# Side-chain changes in a minibinder against a Verrucomicrobiota HEAT repeat protein

The target was a HEAT repeat domain-containing protein from Verrucomicrobiota.

Target sequence: MKMIKKMAFGLFLSWFLICTGCGGDKYPTEMTLEDAPETIAEAFKDEKNSNIKSMANRATQLLKAKNYTSAHGVLKQLMSLPDLNSDQRDLIAGGLMVVAENLQSAAEQGNAAAGQYLKMQSFGK

Starting minibinder: SEEFRRKLREARETIARLIKEEGKSAARRFFRKAYKEYLREHPVDDAVEFLRKMYEIFRELTQ

Modelled complex:
Amino acid sequence: MKMIKKMAFGLFLSWFLICTGCGGDKYPTEMTLEDAPETIAEAFKDEKNSNIKSMANRATQLLKAKNYTSAHGVLKQLMSLPDLNSDQRDLIAGGLMVVAENLQSAAEQGNAAAGQYLKMQSFGK
Amino acid sequence: SEEFRRKLREARETIARLIKEEGKSAARRFFRKAYKEYLREHPVDDAVEFLRKMYEIFRELTQ
Repeated sequence: MKMIKKMAFGLFLSWFLICTGCGGDKYPTEMTLEDAPETIAEAFKDEKNSNIKSMANRATQLLKAKNYTSAHGVLKQLMSLPDLNSDQRDLIAGGLMVVAENLQSAAEQGNAAAGQYLKMQSFGK
Repeated sequence: SEEFRRKLREARETIARLIKEEGKSAARRFFRKAYKEYLREHPVDDAVEFLRKMYEIFRELTQ
């Protein structure tokens, strides 16, 4: 019973994701804030560019410290770099998303720092 | 940009439909996929703006 349900569910998901082809996700698509520091550190573990590795380490430290405004800034800088591989880019994109979701939720709950940061992002246009 | 506004309008319609037909979790999953796709095709600052606008839409549609 359970095995048949698992197989049907797996086939159903595969059918919807057929176009996600050769670039395969080696890391979970739903990153959490709790998982983000270790997941990002692993993706940059063998990175040979010392500037890139230093920025990734800083992002990891800021996430561990729950400094999400600064972490978002560093993750944006990382995403702007031209030499990330696809796994690194996917994980930084995931990190940007979970941090932004946290900042938007915190701002809605009255967190002044989160609200000010989000306004600065909008004004920076 | 015309593409930004078009994609945002399409996302709004899709998010609204998914909330009604499948629930908030399905809309949130679409929202995440749409953001990651936009990031691959556009500069990071444009994608961050796109995400912020989609989150505003999601919040409006779930109030």

Every structure and binding outcome described here was predicted by computation rather than measured.

## Helices 2 and 3 against the target's helical face

The first mutant, R32→H/K33→I/Y35→L, altered helix 2 of the starting binder, which served as the reference. R32 and Y35 had rested on target M97, with R32 also forming a salt bridge to target E101, while K33 had no consistent partner. The mutant underperformed in silico. It could not be placed reliably on the target, and no single change could be blamed.

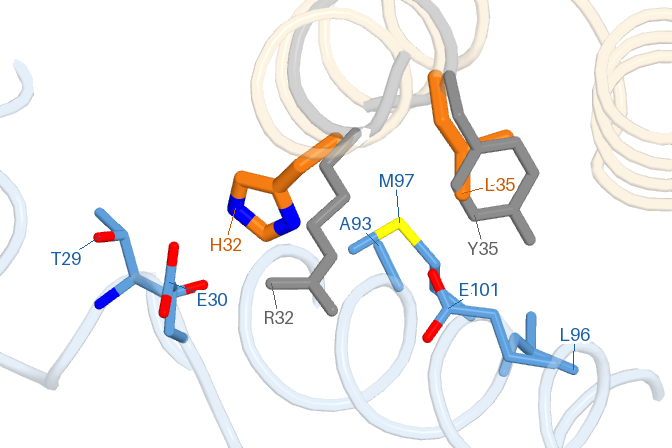
R32→H and Y35→L overlaid on the reference pose near target M97 and E101, with old side chains gray, new ones orange and target residues blue. Only one of the repeated predictions is pictured each time, with dashes for its possible hydrogen bonds; a bond that most other predictions lack is treated as absent in the text.

E49→R reversed the charge of a helix 3 residue that had only grazed target S122. Predicted affinity fell. No dependable pose emerged, and so marginal an original contact did not explain the loss.

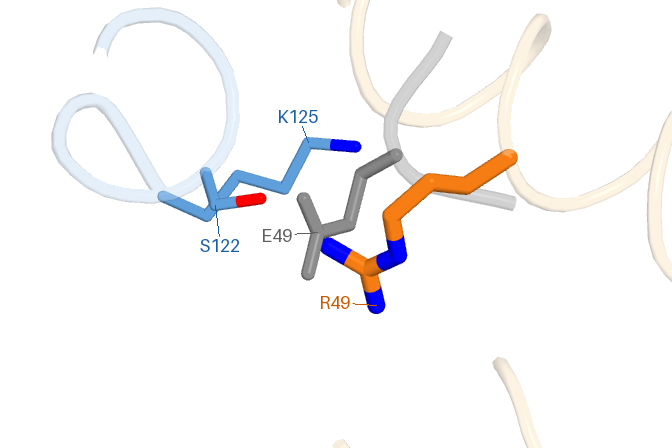
E49→R beside target S122 and K125.

In Y35→L/R52→Y, the tyrosine on target M97 was replaced together with an arginine that had brushed target Q104, L118 and S122. Predicted affinity was essentially unchanged. In a shifted pose, L35 met target A93, while Y52 hydrogen-bonded to target H72 and lay against A100, L118, Q121 and F123. Losses such as the contact between binder Y55 and target Q104 may have offset these gains.

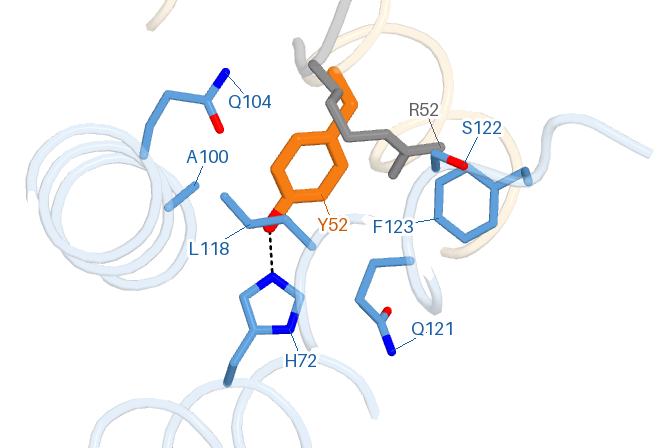
R52→Y among target H72, A100, L118, Q121 and F123.

Y35→L/V44→Q paired the same leucine with a change at V44, which had sat against target K76 and M79. By the model, this mutant was less likely to bind. Its placement was uncertain; a polar amide may have suited the methionine's surroundings poorly, although V44→Q was not tested alone.

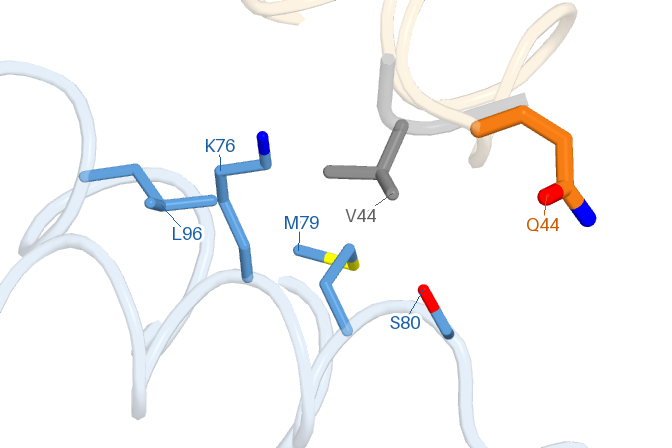
V44→Q overlaid on the reference pose near target K76, M79 and S80.

Y35→V/R59→K shortened both the residue on target M97 and one that had packed and paired with target E108. The mutant performed on a par with the reference in silico. V35 still reached M97 and K59 kept the salt bridge, which probably preserved the main role of each position.

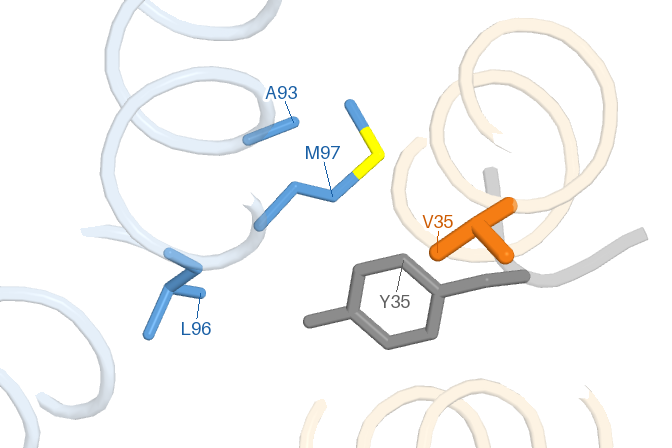
Y35→V beside target A93, L96 and M97.

Y35→L/D45→Y combined the change over target M97 with replacement of the aspartate paired with target K76. Together they were expected to reduce affinity. The model found no convincing pose, plausibly in part because tyrosine could not supply a negative charge to the lysine.

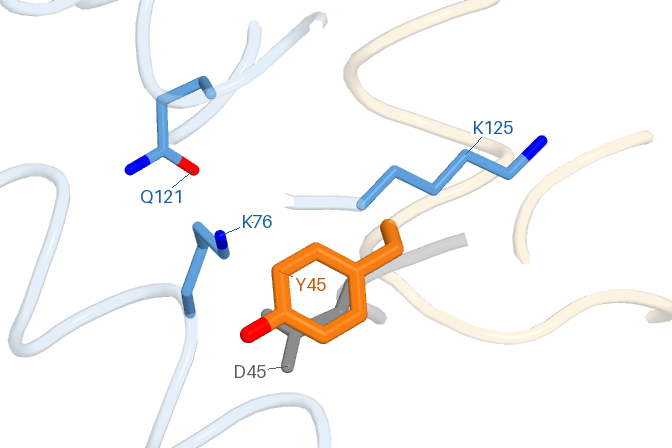
D45→Y with target K76, Q121 and K125.

R32→L alone removed the arginine that had touched target M97 and bridged to E101. Predicted affinity held about level, leaving the starting design as the reference. L32 stayed on M97, and the binder moved so that its R28 met both M97 and E101, apparently taking over the charge pairing.

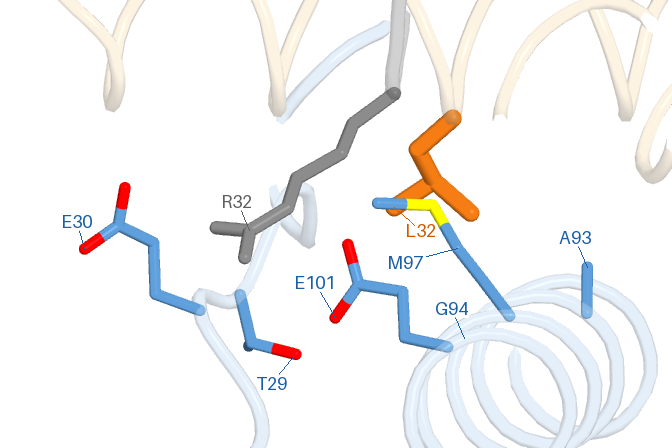
R32→L near target G94, M97 and E101.

R32→L/V48→Q/Y55→L joined that change to two in helix 3, where V48 had contacted target H72 and K76, and Y55 target Q104. Predicted affinity rose sharply, and this mutant became the reference. The pose shifted, with Q48 retaining the valine's partners, reaching target L96 and hydrogen-bonding to H72. L55 settled against target A100 and E101, while binder R28 paired with target E30. Since R32→L alone had been neutral, the gain probably involved the new hydrogen bond, a closer fit of the smaller leucine at 55, or both.

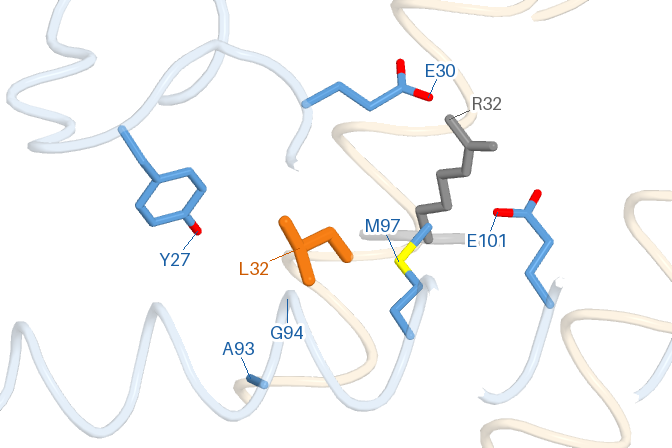
R32→L in the triple mutant, near target E30, M97 and E101.

## Contacts with the target's N-terminal segment

F30→V shrank a helix 2 residue that had leaned on target F12. The mutant underperformed the new reference in silico. V30 scarcely reached F12, and the binder shifted to bring its A34 against that ring, suggesting that valine was too short to replace the aromatic contact.

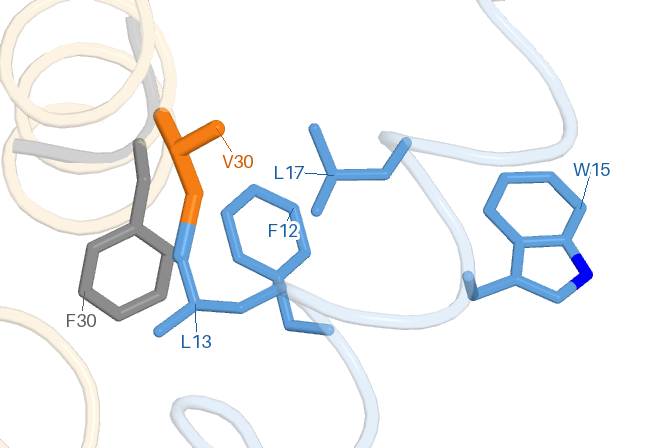
F30→V with target F12, L13, W15 and L17.

L18→E introduced a charge in helix 1, where leucine had touched target F16. Predicted affinity fell steeply. The pose moved, E18 found no lasting partner, and binder Q48 lost target L96. A carboxylate was probably a poor match for this nonpolar neighborhood.

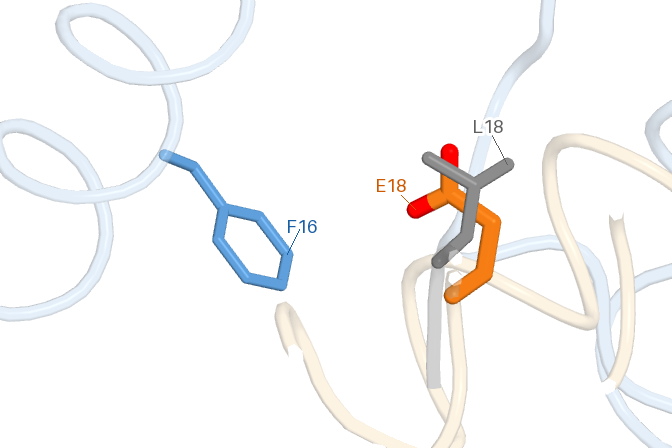
L18→E beside target F16.

## The central patch and the target's C-terminal edge

R52→I replaced an arginine that, in the reference, hydrogen-bonded to target S122. This mutant outperformed the reference in silico and took its place. I52 lay against target Q121 and S122, binder L51 gained target L96, and the L55 backbone hydrogen-bonded to target Q104, although binder R28 lost target E30. A compact hydrophobic residue may have let helix 3 seat more snugly.

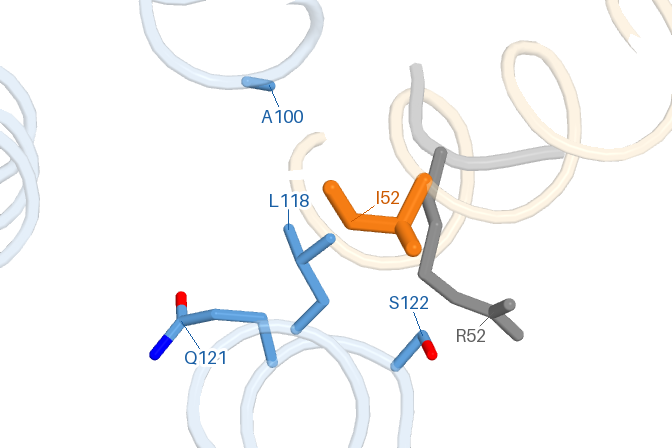
R52→I among target A100, L118, Q121 and S122.

S25→T/D45→L/I52→L altered a serine at the fringe of target E30, the aspartate paired with target K76, and the isoleucine on target Q121 and S122. The combination was expected to reduce affinity. Neither T25 nor L45 engaged the target steadily, L52 kept only Q121, and binder Q48 traded its hydrogen bond with target H72 for bonds to K76 and Q121. The missing salt bridge was a likely contributor, though its effect was not isolated.

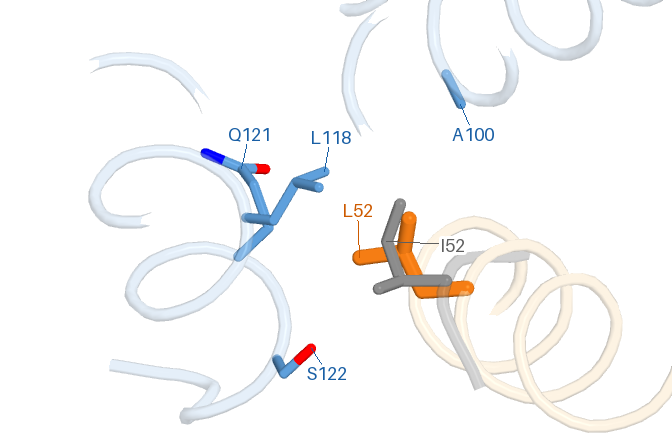
I52→L among target A100, L118, Q121 and S122.

In Y35→K/K36→H/I52→F, the tyrosine had by now been lying on target A93 and L96, the lysine on target D90 and A93, and the isoleucine on target Q121 and S122. The model made this mutant far less likely to bind. With no reliable pose, charge on a nonpolar patch and crowding at position 52 both remained possible causes.

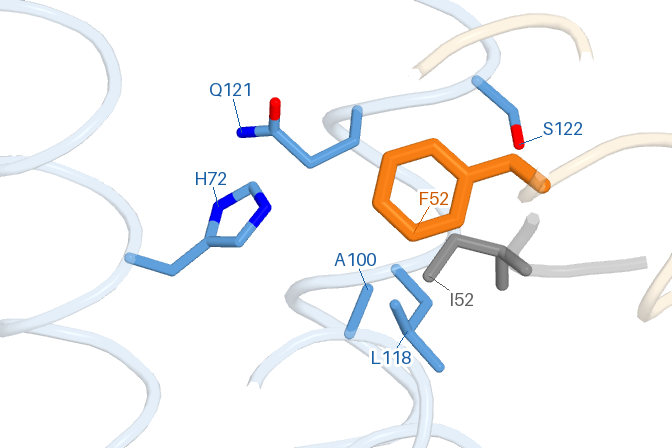
I52→F with target H72, A100, L118, Q121 and S122.

V44→W/L55→Y enlarged the valine on target K76 and M79 and the leucine on target A100 and E101. Predicted affinity dropped markedly. No well-defined complex was obtained, perhaps because the aromatic rings were too bulky for the seating of helix 3.

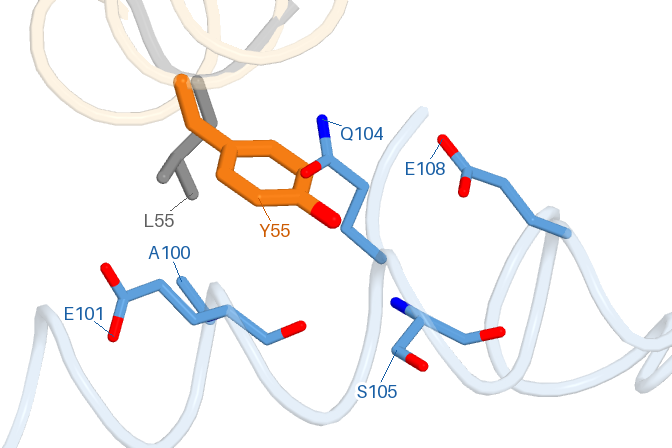
L55→Y overlaid on the reference pose near target A100, E101 and Q104.

K53→R/L55→Y/E56→I changed the same leucine along with two peripheral residues, K53 near target S122, G124 and K125, and E56 near target Q104. It underperformed by a wide margin in silico. In the altered pose, Y55 retained only target E101, R53 and I56 made no stable contacts, and binder L39, V44 and L51 each lost a packing partner. Both mutants that restored Y55 thus fared much worse, which suggested, without isolating it, a preference for leucine there.

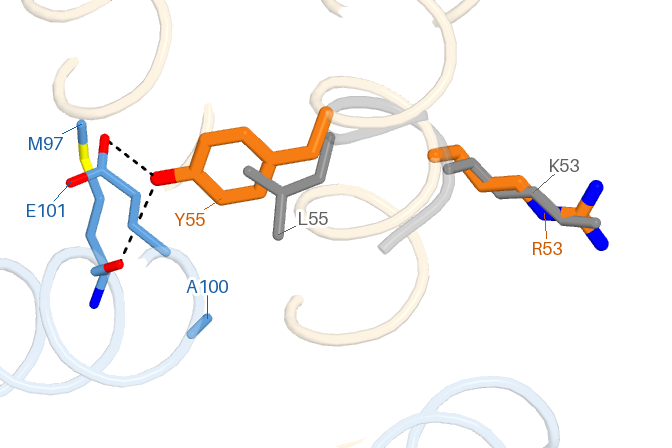
L55→Y and K53→R, with the reference binder overlaid on the mutant's pose, and target M97, A100 and E101.

Y35→K alone exchanged the ring on target A93 and L96 for a flexible, charged chain. This was expected to reduce affinity greatly. The binder no longer docked consistently, probably because that nonpolar surface offered the amine no partner. This change could by itself have accounted for the result of Y35→K/K36→H/I52→F.

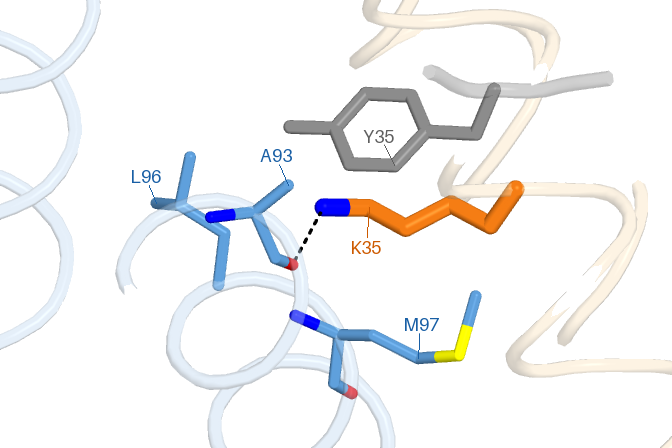
Y35→K beside target A93, L96 and M97.

F31→M/E49→R replaced a phenylalanine on target M97 and a glutamate that now rested against target S122. Predicted affinity rose, and both changes were kept. M31 remained on M97 and R49 extended across target S122 and G124, although binder L39 lost target A93 and L51 lost target L96 and A100. Because E49→R alone had been unfavorable in the starting design, the gain may have reflected the flexible methionine, a different setting for the arginine, or both.

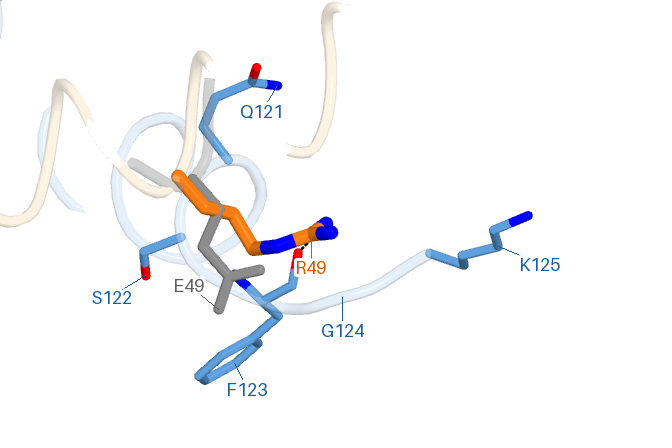
E49→R alongside target residues Q121 to K125.

## The assembled interface

That mutant was the best overall and far outperformed the starting design in silico, carrying F31→M/R32→L/V48→Q/E49→R/R52→I/Y55→L.

Final sequence: SEEFRRKLREARETIARLIKEEGKSAARRFMLKAYKEYLREHPVDDAQRFLIKMLEIFRELTQ

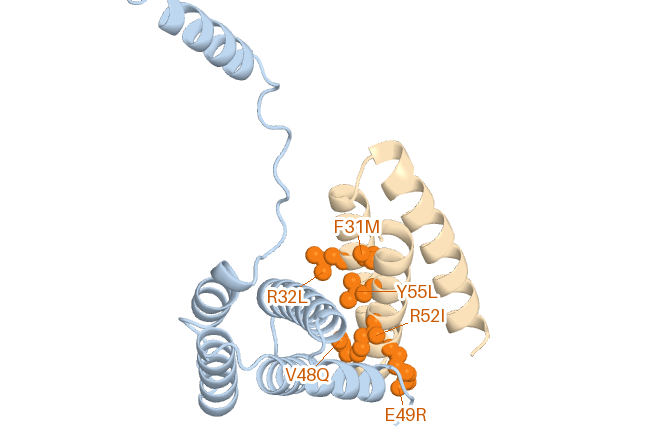
The whole final complex, with the target pale blue, the binder pale orange and side chains that differ from the start as orange spheres.

The predictions favored a nonpolar center, with binder M31, L32 and L51 around target M97, Y35 on target A93 and L96, and L39 and V44 on target M79. Along helix 3 they favored medium-sized aliphatic residues, I52 against target L118 and Q121 and L55 against target A100 and E101, accompanied by a glutamine at 48 that hydrogen-bonded to target H72. Complementary charges bordered this center, as binder R28, K36, D45 and R59 paired with target E101, D90, K76 and E108, respectively.

The clearest changes to avoid, by the model, were lysine at binder position 35, glutamate at 18 and valine at 30, even though the latter two positions lay outside the final interface. Evidence from combined changes also argued against tyrosine at 55, a polar or very bulky residue at 44, and loss of the negative charge at 45.